# Side-chain swaps in a minibinder against acylphosphatase

The target was acylphosphatase from Mycobacteroides abscessus, a small enzyme that hydrolyzes acyl phosphates.

Target sequence: MSPEVRLSAWVHGHVQGVGFRWWVRSRALELGLTGYAANTRDGRVHVVARGTQVACEQLLATLNGGETPGRVDLVVDSWHEPGEPISGFSER

The site lay mostly on the target's β-strands, taking in the stretch from V72 to H80 along with R6, W10, H12 and R44. Helical residues E57, L60 and N64 and loop residue D42 completed it. The binder was a 65-residue miniprotein that set its first strand alongside the target's, with backbone hydrogen bonds to target D73, V75 and D77, while its helices and loops met the surrounding side chains.

Starting binder sequence: SIVPRFRNNGRLSAETMERIIEMKEEDVKAGRIELRGEGRSEEEAQDAFMNDLKNFFRRVLKKQQ

This is the structural model for those sequences.
């Protein structure tokens, strides 16, 4: 079993109210990732994904790939130990 | 060590960059960003992160001219 990691991505842009969290969840489930995509009060989406490094990098690539709903202006990503297990992938 | 990365995907105004800096400062103060700089204090790691973000925006702004 490959070691798991946790990706934290703060997504800036026109990303709330446009189906962005649904789109992220769909991609994450296809990649076998757990975690969540959460709207924040300041207009960002915080994406947290747990799984293999390869799968997390693939999710990150889709956030930056220009095919998302809305408009992604900047992604700030960081990488961490996996932490507590997360069940499923939710929109928050 | 956790070293955050920054990737811009479009044109950013200086005003937007300033708002993002303010948001990340609040994230750091509120403990919403895990920063581990091995061999550095938490305060030093926070300062390095904010300096890295500001330097990144300086480079982006220069490229957009």
């Amino acid at each position: 079993m490959s070691p798991e990691v946790r990706l934290s991505a703060w997504v800036h842009g026109h990303v709330q109210g446009v189906g962005f969290r649904w789109w992220v969840r769909s991609r994450a489930l296809e990649l076998g990732l757990t975690g969540y995509a959460a709207n924040t009060r300041d207009g960002r989406v915080h994406v947290v994904a747990r799984g293999t490094q390869v799968a997390c990098e693939q999710l990150l690539a889709t956030l930056n790939g220009g095919e998302t709903p809305g408009r992604v202006d900047l992604v700030v990503d960081s990488w961490h130990e996996p932490g507590e297990p997360i069940s499923g992938f939710s929109e928050r | 060590s956790i070293v955050p990365r920054f990737r811009n995907n479009g044109r950013l105004s200086a005003e937007t960059m300033e708002r993002i800096i303010e948001m990340k400062e609040e994230d750091v103060k509120a403990g919403r960003i895990e920063l581990r700089g091995e061999g550095r204090s938490e305060e030093e790691a926070q300062d390095a992160f904010m300096n890295d973000l500001k330097n990144f925006f300086r480079r982006v702004l220069k490229k957009q001219q």

All structures and binding effects described here were computed, not measured in a laboratory. Each design carried one swap in the binder and was compared with the parent, meaning the best design up to that point.

## Design 1: I2N

Binder I2, in the N-terminal loop, rested against target W79 and H80. Swapping it for asparagine decreased predicted affinity, and the complex could not be modelled with confidence. A small polar amide was probably a poor substitute for a hydrocarbon side chain beside these rings. The starting design remained the parent.

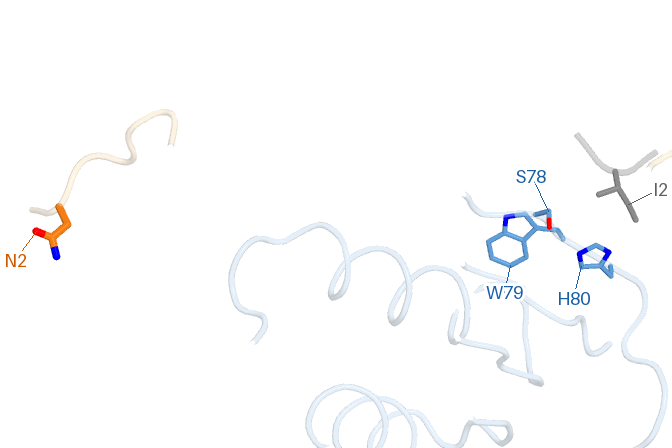
I2N overlaid on the parent's pose near target S78, W79 and H80, with the old side chain in gray, the new one in orange and target residues in blue. Dashes in these pictures mark polar contacts in a single prediction; only those that persist from model to model count as bonds in the text.

## Design 2: F56V

From the binder's second helix, F56 packed against target L74. With valine there, predicted affinity decreased and no reliable binding arrangement emerged, so the swap was dropped. Valine is also hydrophobic, but it may have been too short to cover the leucine.

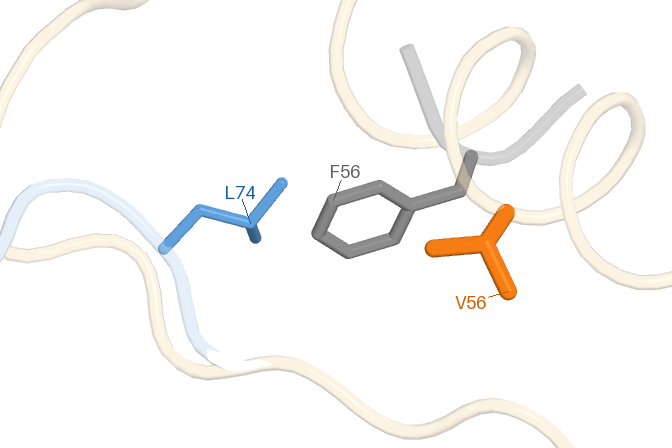
F56V beside target L74.

## Design 3: E34K

The binder's loop residue E34 formed a salt bridge with target R6 and touched H80. Reversing its charge lowered predicted affinity and left the binder's placement uncertain. Lysine would have put a positive group beside the arginine, plausibly turning attraction into repulsion. The parent kept its glutamate.

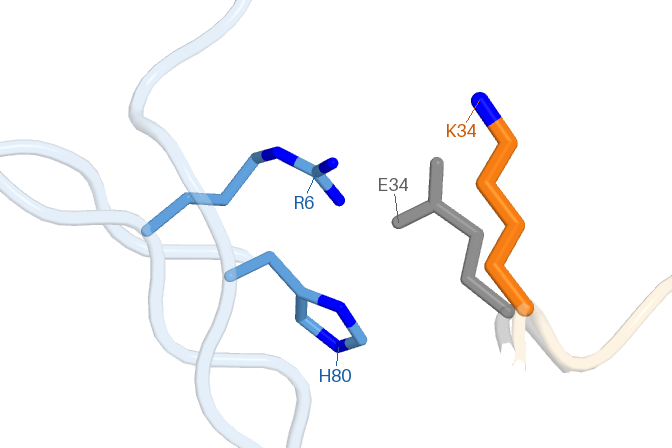
E34K overlaid on the parent's pose, with target R6 and H80.

## Design 4: P4L

Binder P4 lay against target S78, just ahead of the first strand. A decrease in predicted affinity followed the swap to leucine, which was discarded. The model offered no dependable pose, and the old contact alone did not explain the loss.

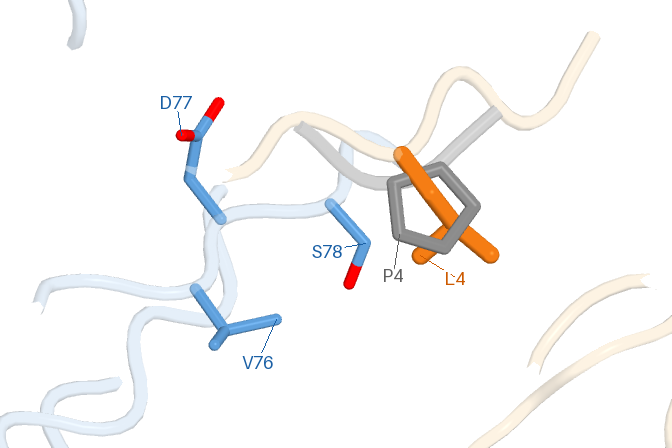
P4L near target V76, D77 and S78.

## Design 5: D27E

On the binder's first helix, D27 made a salt bridge with target R44 while sitting close to the like-charged D42. Glutamate decreased predicted affinity, and the parent stood. No trustworthy pose was available, but since the charge was conserved, length was the likely problem: an extra methylene could have moved the carboxylate away from R44 or toward D42.

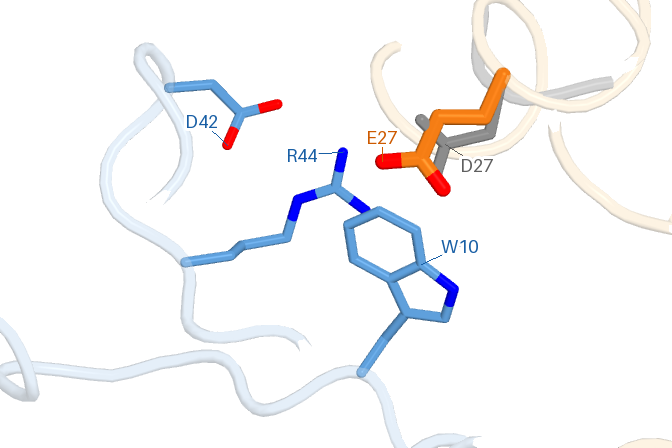
D27E overlaid on the parent's pose, among target W10, D42 and R44.

## Design 6: L12A

Binder L12, in the loop after the first strand, leaned on target D73. Predicted affinity decreased when it was trimmed to alanine, so leucine stayed. The resulting complex was uncertain, though a lone methyl group probably could not supply the same packing at this end of the strand pairing.

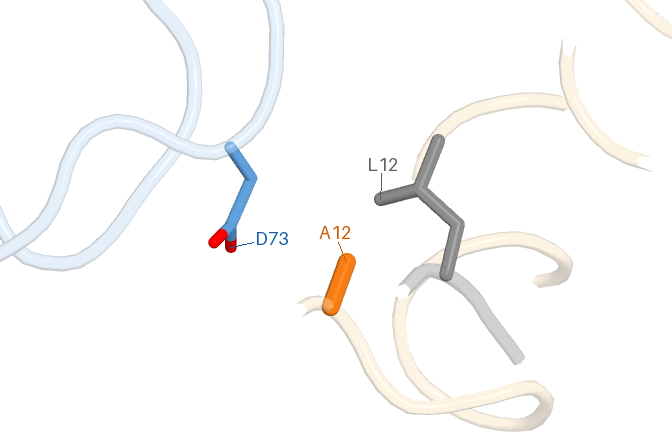
L12A next to target D73.

## Design 7: R7E

In the binder's strand, R7 touched target N64 and hydrogen-bonded through its backbone to V75. The glutamate variant showed decreased predicted affinity and was set aside. Its binding mode was unresolved, but a negative charge may have been unwelcome along a target strand that already carried D73 and D77.

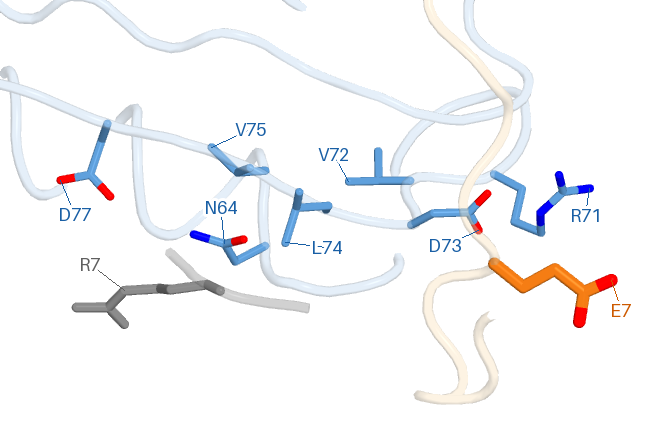
R7E overlaid on the parent's pose, with target residues including N64, D73, V75 and D77.

## Design 8: K24P

Binder K24 sat in the first helix, close to the similarly positive target R44. Proline decreased predicted affinity and was not retained. The prediction did not settle on a convincing pose. Proline lacks the backbone NH that a helix needs for hydrogen bonding, so distortion may have outweighed any relief from removing the charge.

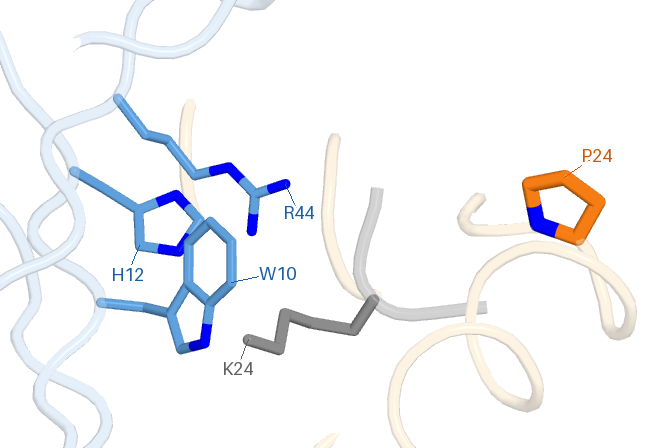
K24P overlaid on the parent's pose, near target W10, H12 and R44.

## Design 9: R7H

Binder R7, with its contact to target N64 and its backbone bond to V75, was swapped for histidine. Predicted affinity increased greatly, and this design became the parent.

H7 preserved those interactions, packed against V75 as well and formed a hydrogen bond to target D77. Elsewhere, binder I2 lost contact with target W79. A compact, largely neutral ring probably fitted here better than a long, flexible arginine, without bringing glutamate's negative charge near D77.

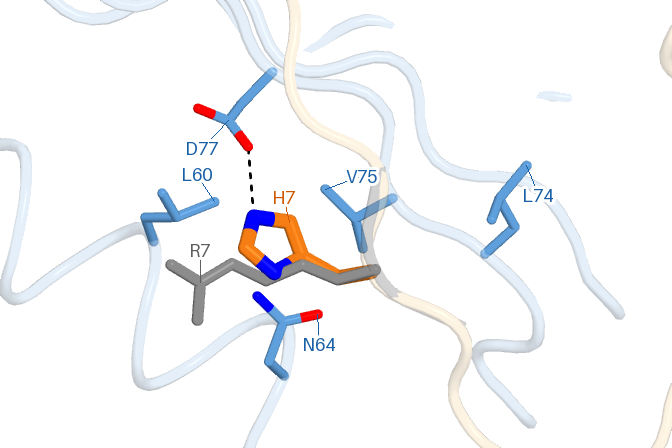
R7H among target L60, N64, L74, V75 and D77.

## Design 10: I20T

From the binder's first helix, I20 packed against target H12 and L74. Threonine caused a large decrease in predicted affinity, leaving the R7H design as the parent. No credible pose remained. Threonine shares isoleucine's β-branching but is smaller and bears a hydroxyl, which suggested that this spot needed nonpolar bulk.

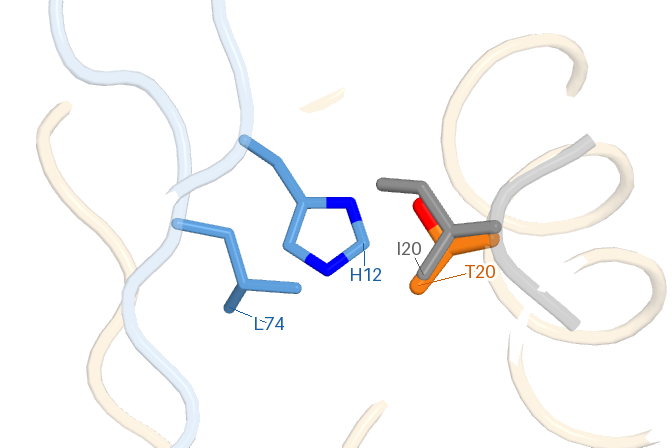
I20T with target H12 and L74.

## Design 11: K24M

Binder K24, the helical lysine near target R44, was swapped for methionine. The result was a large increase in predicted affinity, and the new parent carried both R7H and K24M.

M24 packed against target W10, H12 and V76. Methionine likely helped by removing the repulsion and filling a largely nonpolar patch while, unlike proline, suiting the helix. The gain came even though binder H7 lost its hydrogen bond to target D77 and binder N9 lost packing against target N64 and D73.

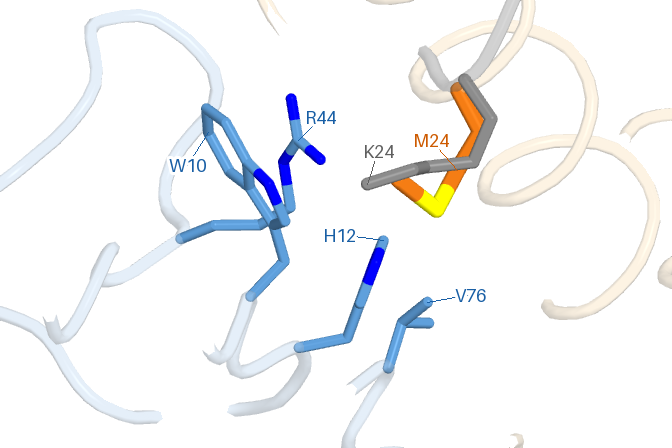
K24M among target W10, H12, R44 and V76.

## Design 12: P4Y

The binder's P4, resting on target S78, was replaced with tyrosine. Predicted affinity was essentially unchanged, and the parent was retained.

Y4 also lay against S78, and binder V3 gained a backbone hydrogen bond to target W79. Proline was evidently not indispensable here. The contacts did not reveal why tyrosine was tolerated when leucine had not been, and those swaps had different parents.

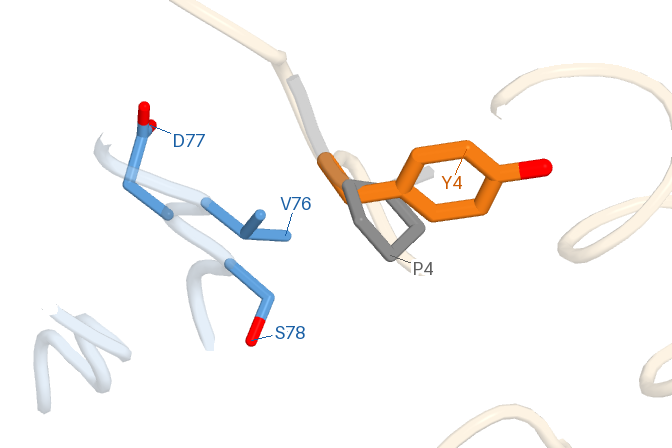
P4Y near target V76, D77 and S78.

## Design 13: F49W

Binder F49, on the second helix, packed against target V76. Enlarging it to tryptophan sharply decreased predicted affinity, so phenylalanine was kept.

W49 still touched V76, but binder M24 lost contact with target H12. Since positions 24 and 49 both met V76, the bigger ring may have crowded this shared region and disturbed the methionine's fit.

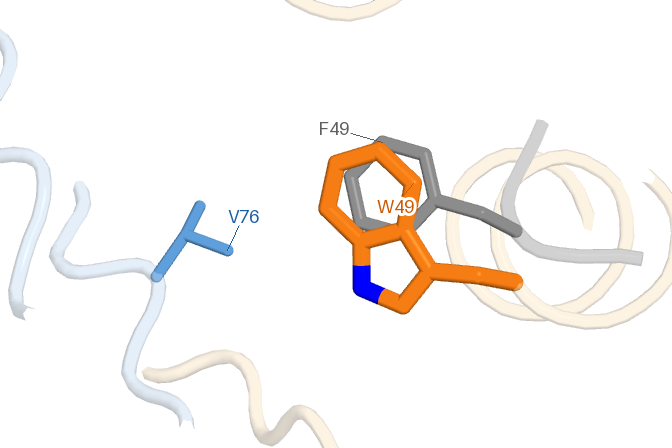
F49W beside target V76.

## Design 14: I33L

The binder's loop residue I33 only grazed target W10. Leucine made no appreciable difference to predicted affinity and was not carried forward.

L33 packed more fully against W10, and binder H7 gained a hydrogen bond to target N64. The isomers seemed interchangeable here, and additional contacts did not by themselves bring a predicted benefit.

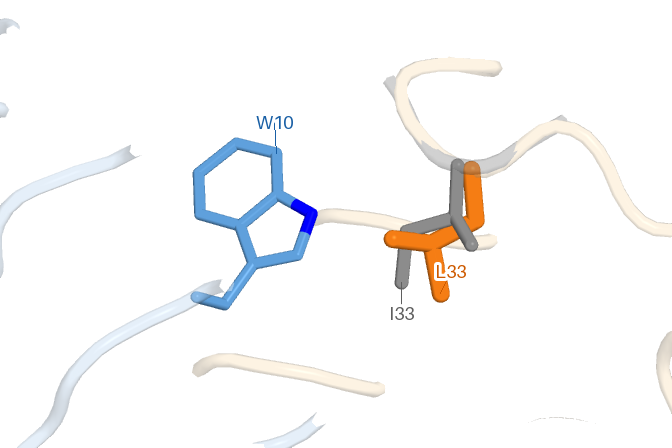
I33L next to target W10.

## Design 15: N8A

Binder N8, in the strand, made only glancing contact with target D73 and L74. With alanine, predicted affinity held about steady, and the parent stayed in place. A8 brushed the same residues just as lightly, suggesting that the amide had contributed little.

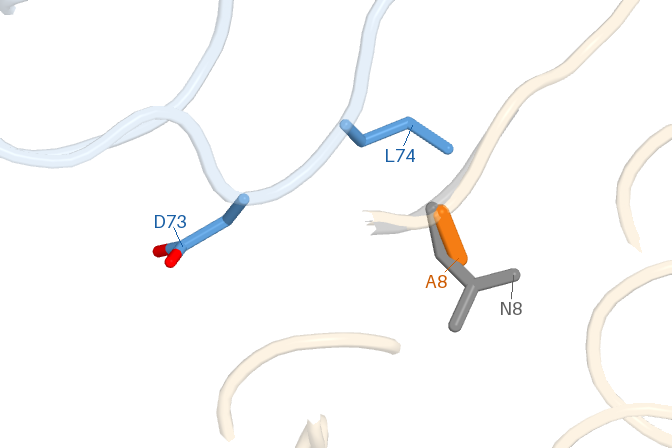
N8A near target D73 and L74.

## Design 16: F56M

Binder F56, the helical residue lying against target L74, was swapped for methionine. Predicted affinity decreased by a wide margin, and the swap was rejected.

M56 scarcely reached L74, and renewed packing of binder N9 against target D73 did not compensate. Together with the valine result, this implied that hydrophobicity alone was insufficient and that the broad, rigid ring mattered.

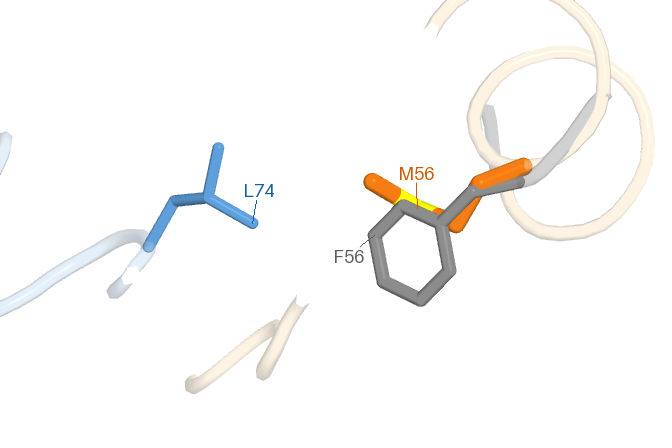
F56M beside target L74.

## Design 17: E25R

Binder E25, on the first helix, had no persistent contact with the target. Changing it to arginine left predicted affinity about level, and the parent did not change.

R25 likewise stayed clear of the target, which probably explained why a charge reversal was tolerated. Farther away, binder N8 gained a hydrogen bond to the backbone of target D73, and binder N9 packed against target N64 and D73, without an evident net effect.

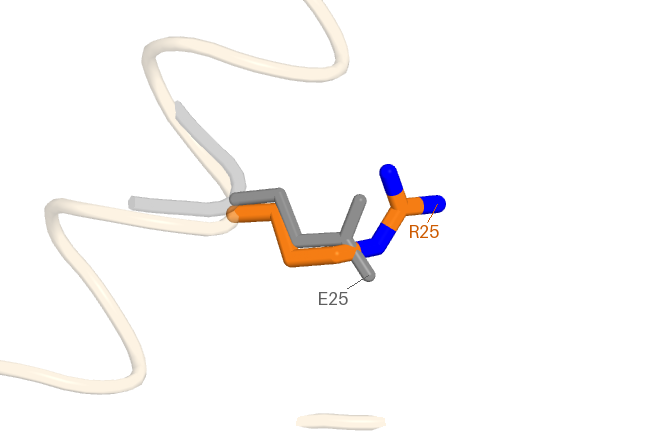
E25R, with no target residue near enough to be drawn.

## Design 18: R5L

In the binder's strand, R5 formed salt bridges with target E57 and D77, and it also packed against D77 and bonded to its backbone. Leucine produced a steep decrease in predicted affinity and was not adopted.

L5 kept only the backbone hydrogen bond. Binder H7 regained its bond to target D77, while binder M24 lost contact with target W10. The likeliest cause was the missing positive charge: strand pairing survived, but leucine could not partner the acidic side chains.

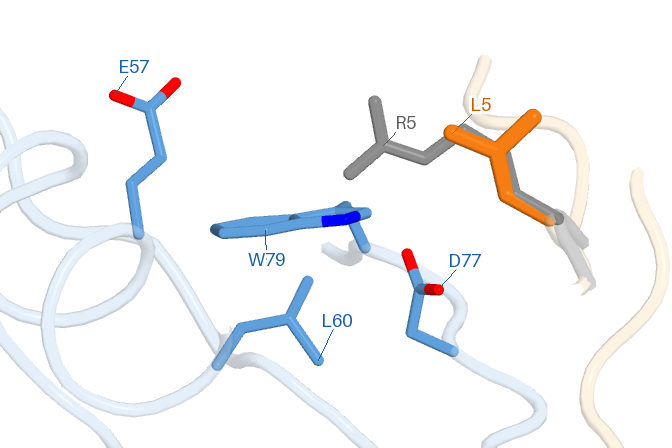
R5L among target E57, L60, D77 and W79.

## The resulting binder and what the target favored

The best design overall was design 11, carrying R7H and K24M. Its predicted affinity was far higher than that of the starting binder, and its interface was modelled with confidence.

Final binder sequence: SIVPRFHNNGRLSAETMERIIEMMEEDVKAGRIELRGEGRSEEEAQDAFMNDLKNFFRRVLKKQQ

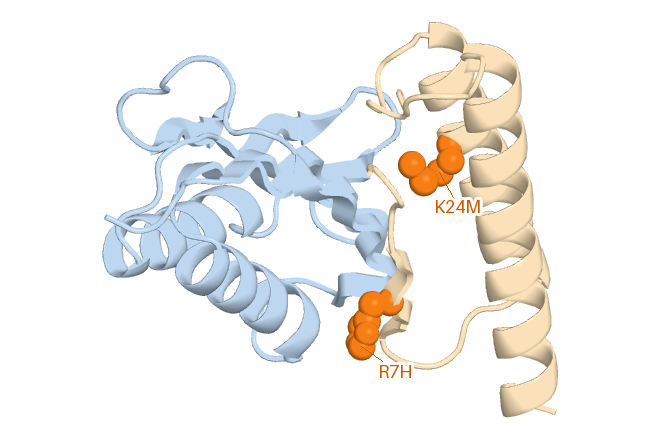
The whole final complex, with the target in pale blue, the binder in pale orange and the swapped side chains H7 and M24 as orange spheres.

The predictions favored a binder strand paired through positions 5, 7 and 9 with target D77, V75 and D73. Position 5 called for a positive side chain reaching target E57 and D77. At position 7, beside target N64, histidine was preferred to arginine or glutamate, and its advantage probably did not rest on the D77 hydrogen bond, which the best design lacked.

Over target W10, H12, L74 and V76, the models favored closely fitted nonpolar side chains: isoleucine at binder position 20, methionine at 24 and phenylalanine at 49 and 56. Around the edges, they favored keeping binder I2 and L12 for packing, D27 opposite target R44, and E34 opposite target R6. Binder positions 8, 25 and 33 tolerated the swaps tried, while position 4 gave mixed results.

The changes to avoid, by these predictions, were putting lysine beside a target arginine, lengthening the acid at position 27, placing proline within the first helix, making packing residues smaller or more polar, giving up the ring at position 56 and enlarging the one at 49.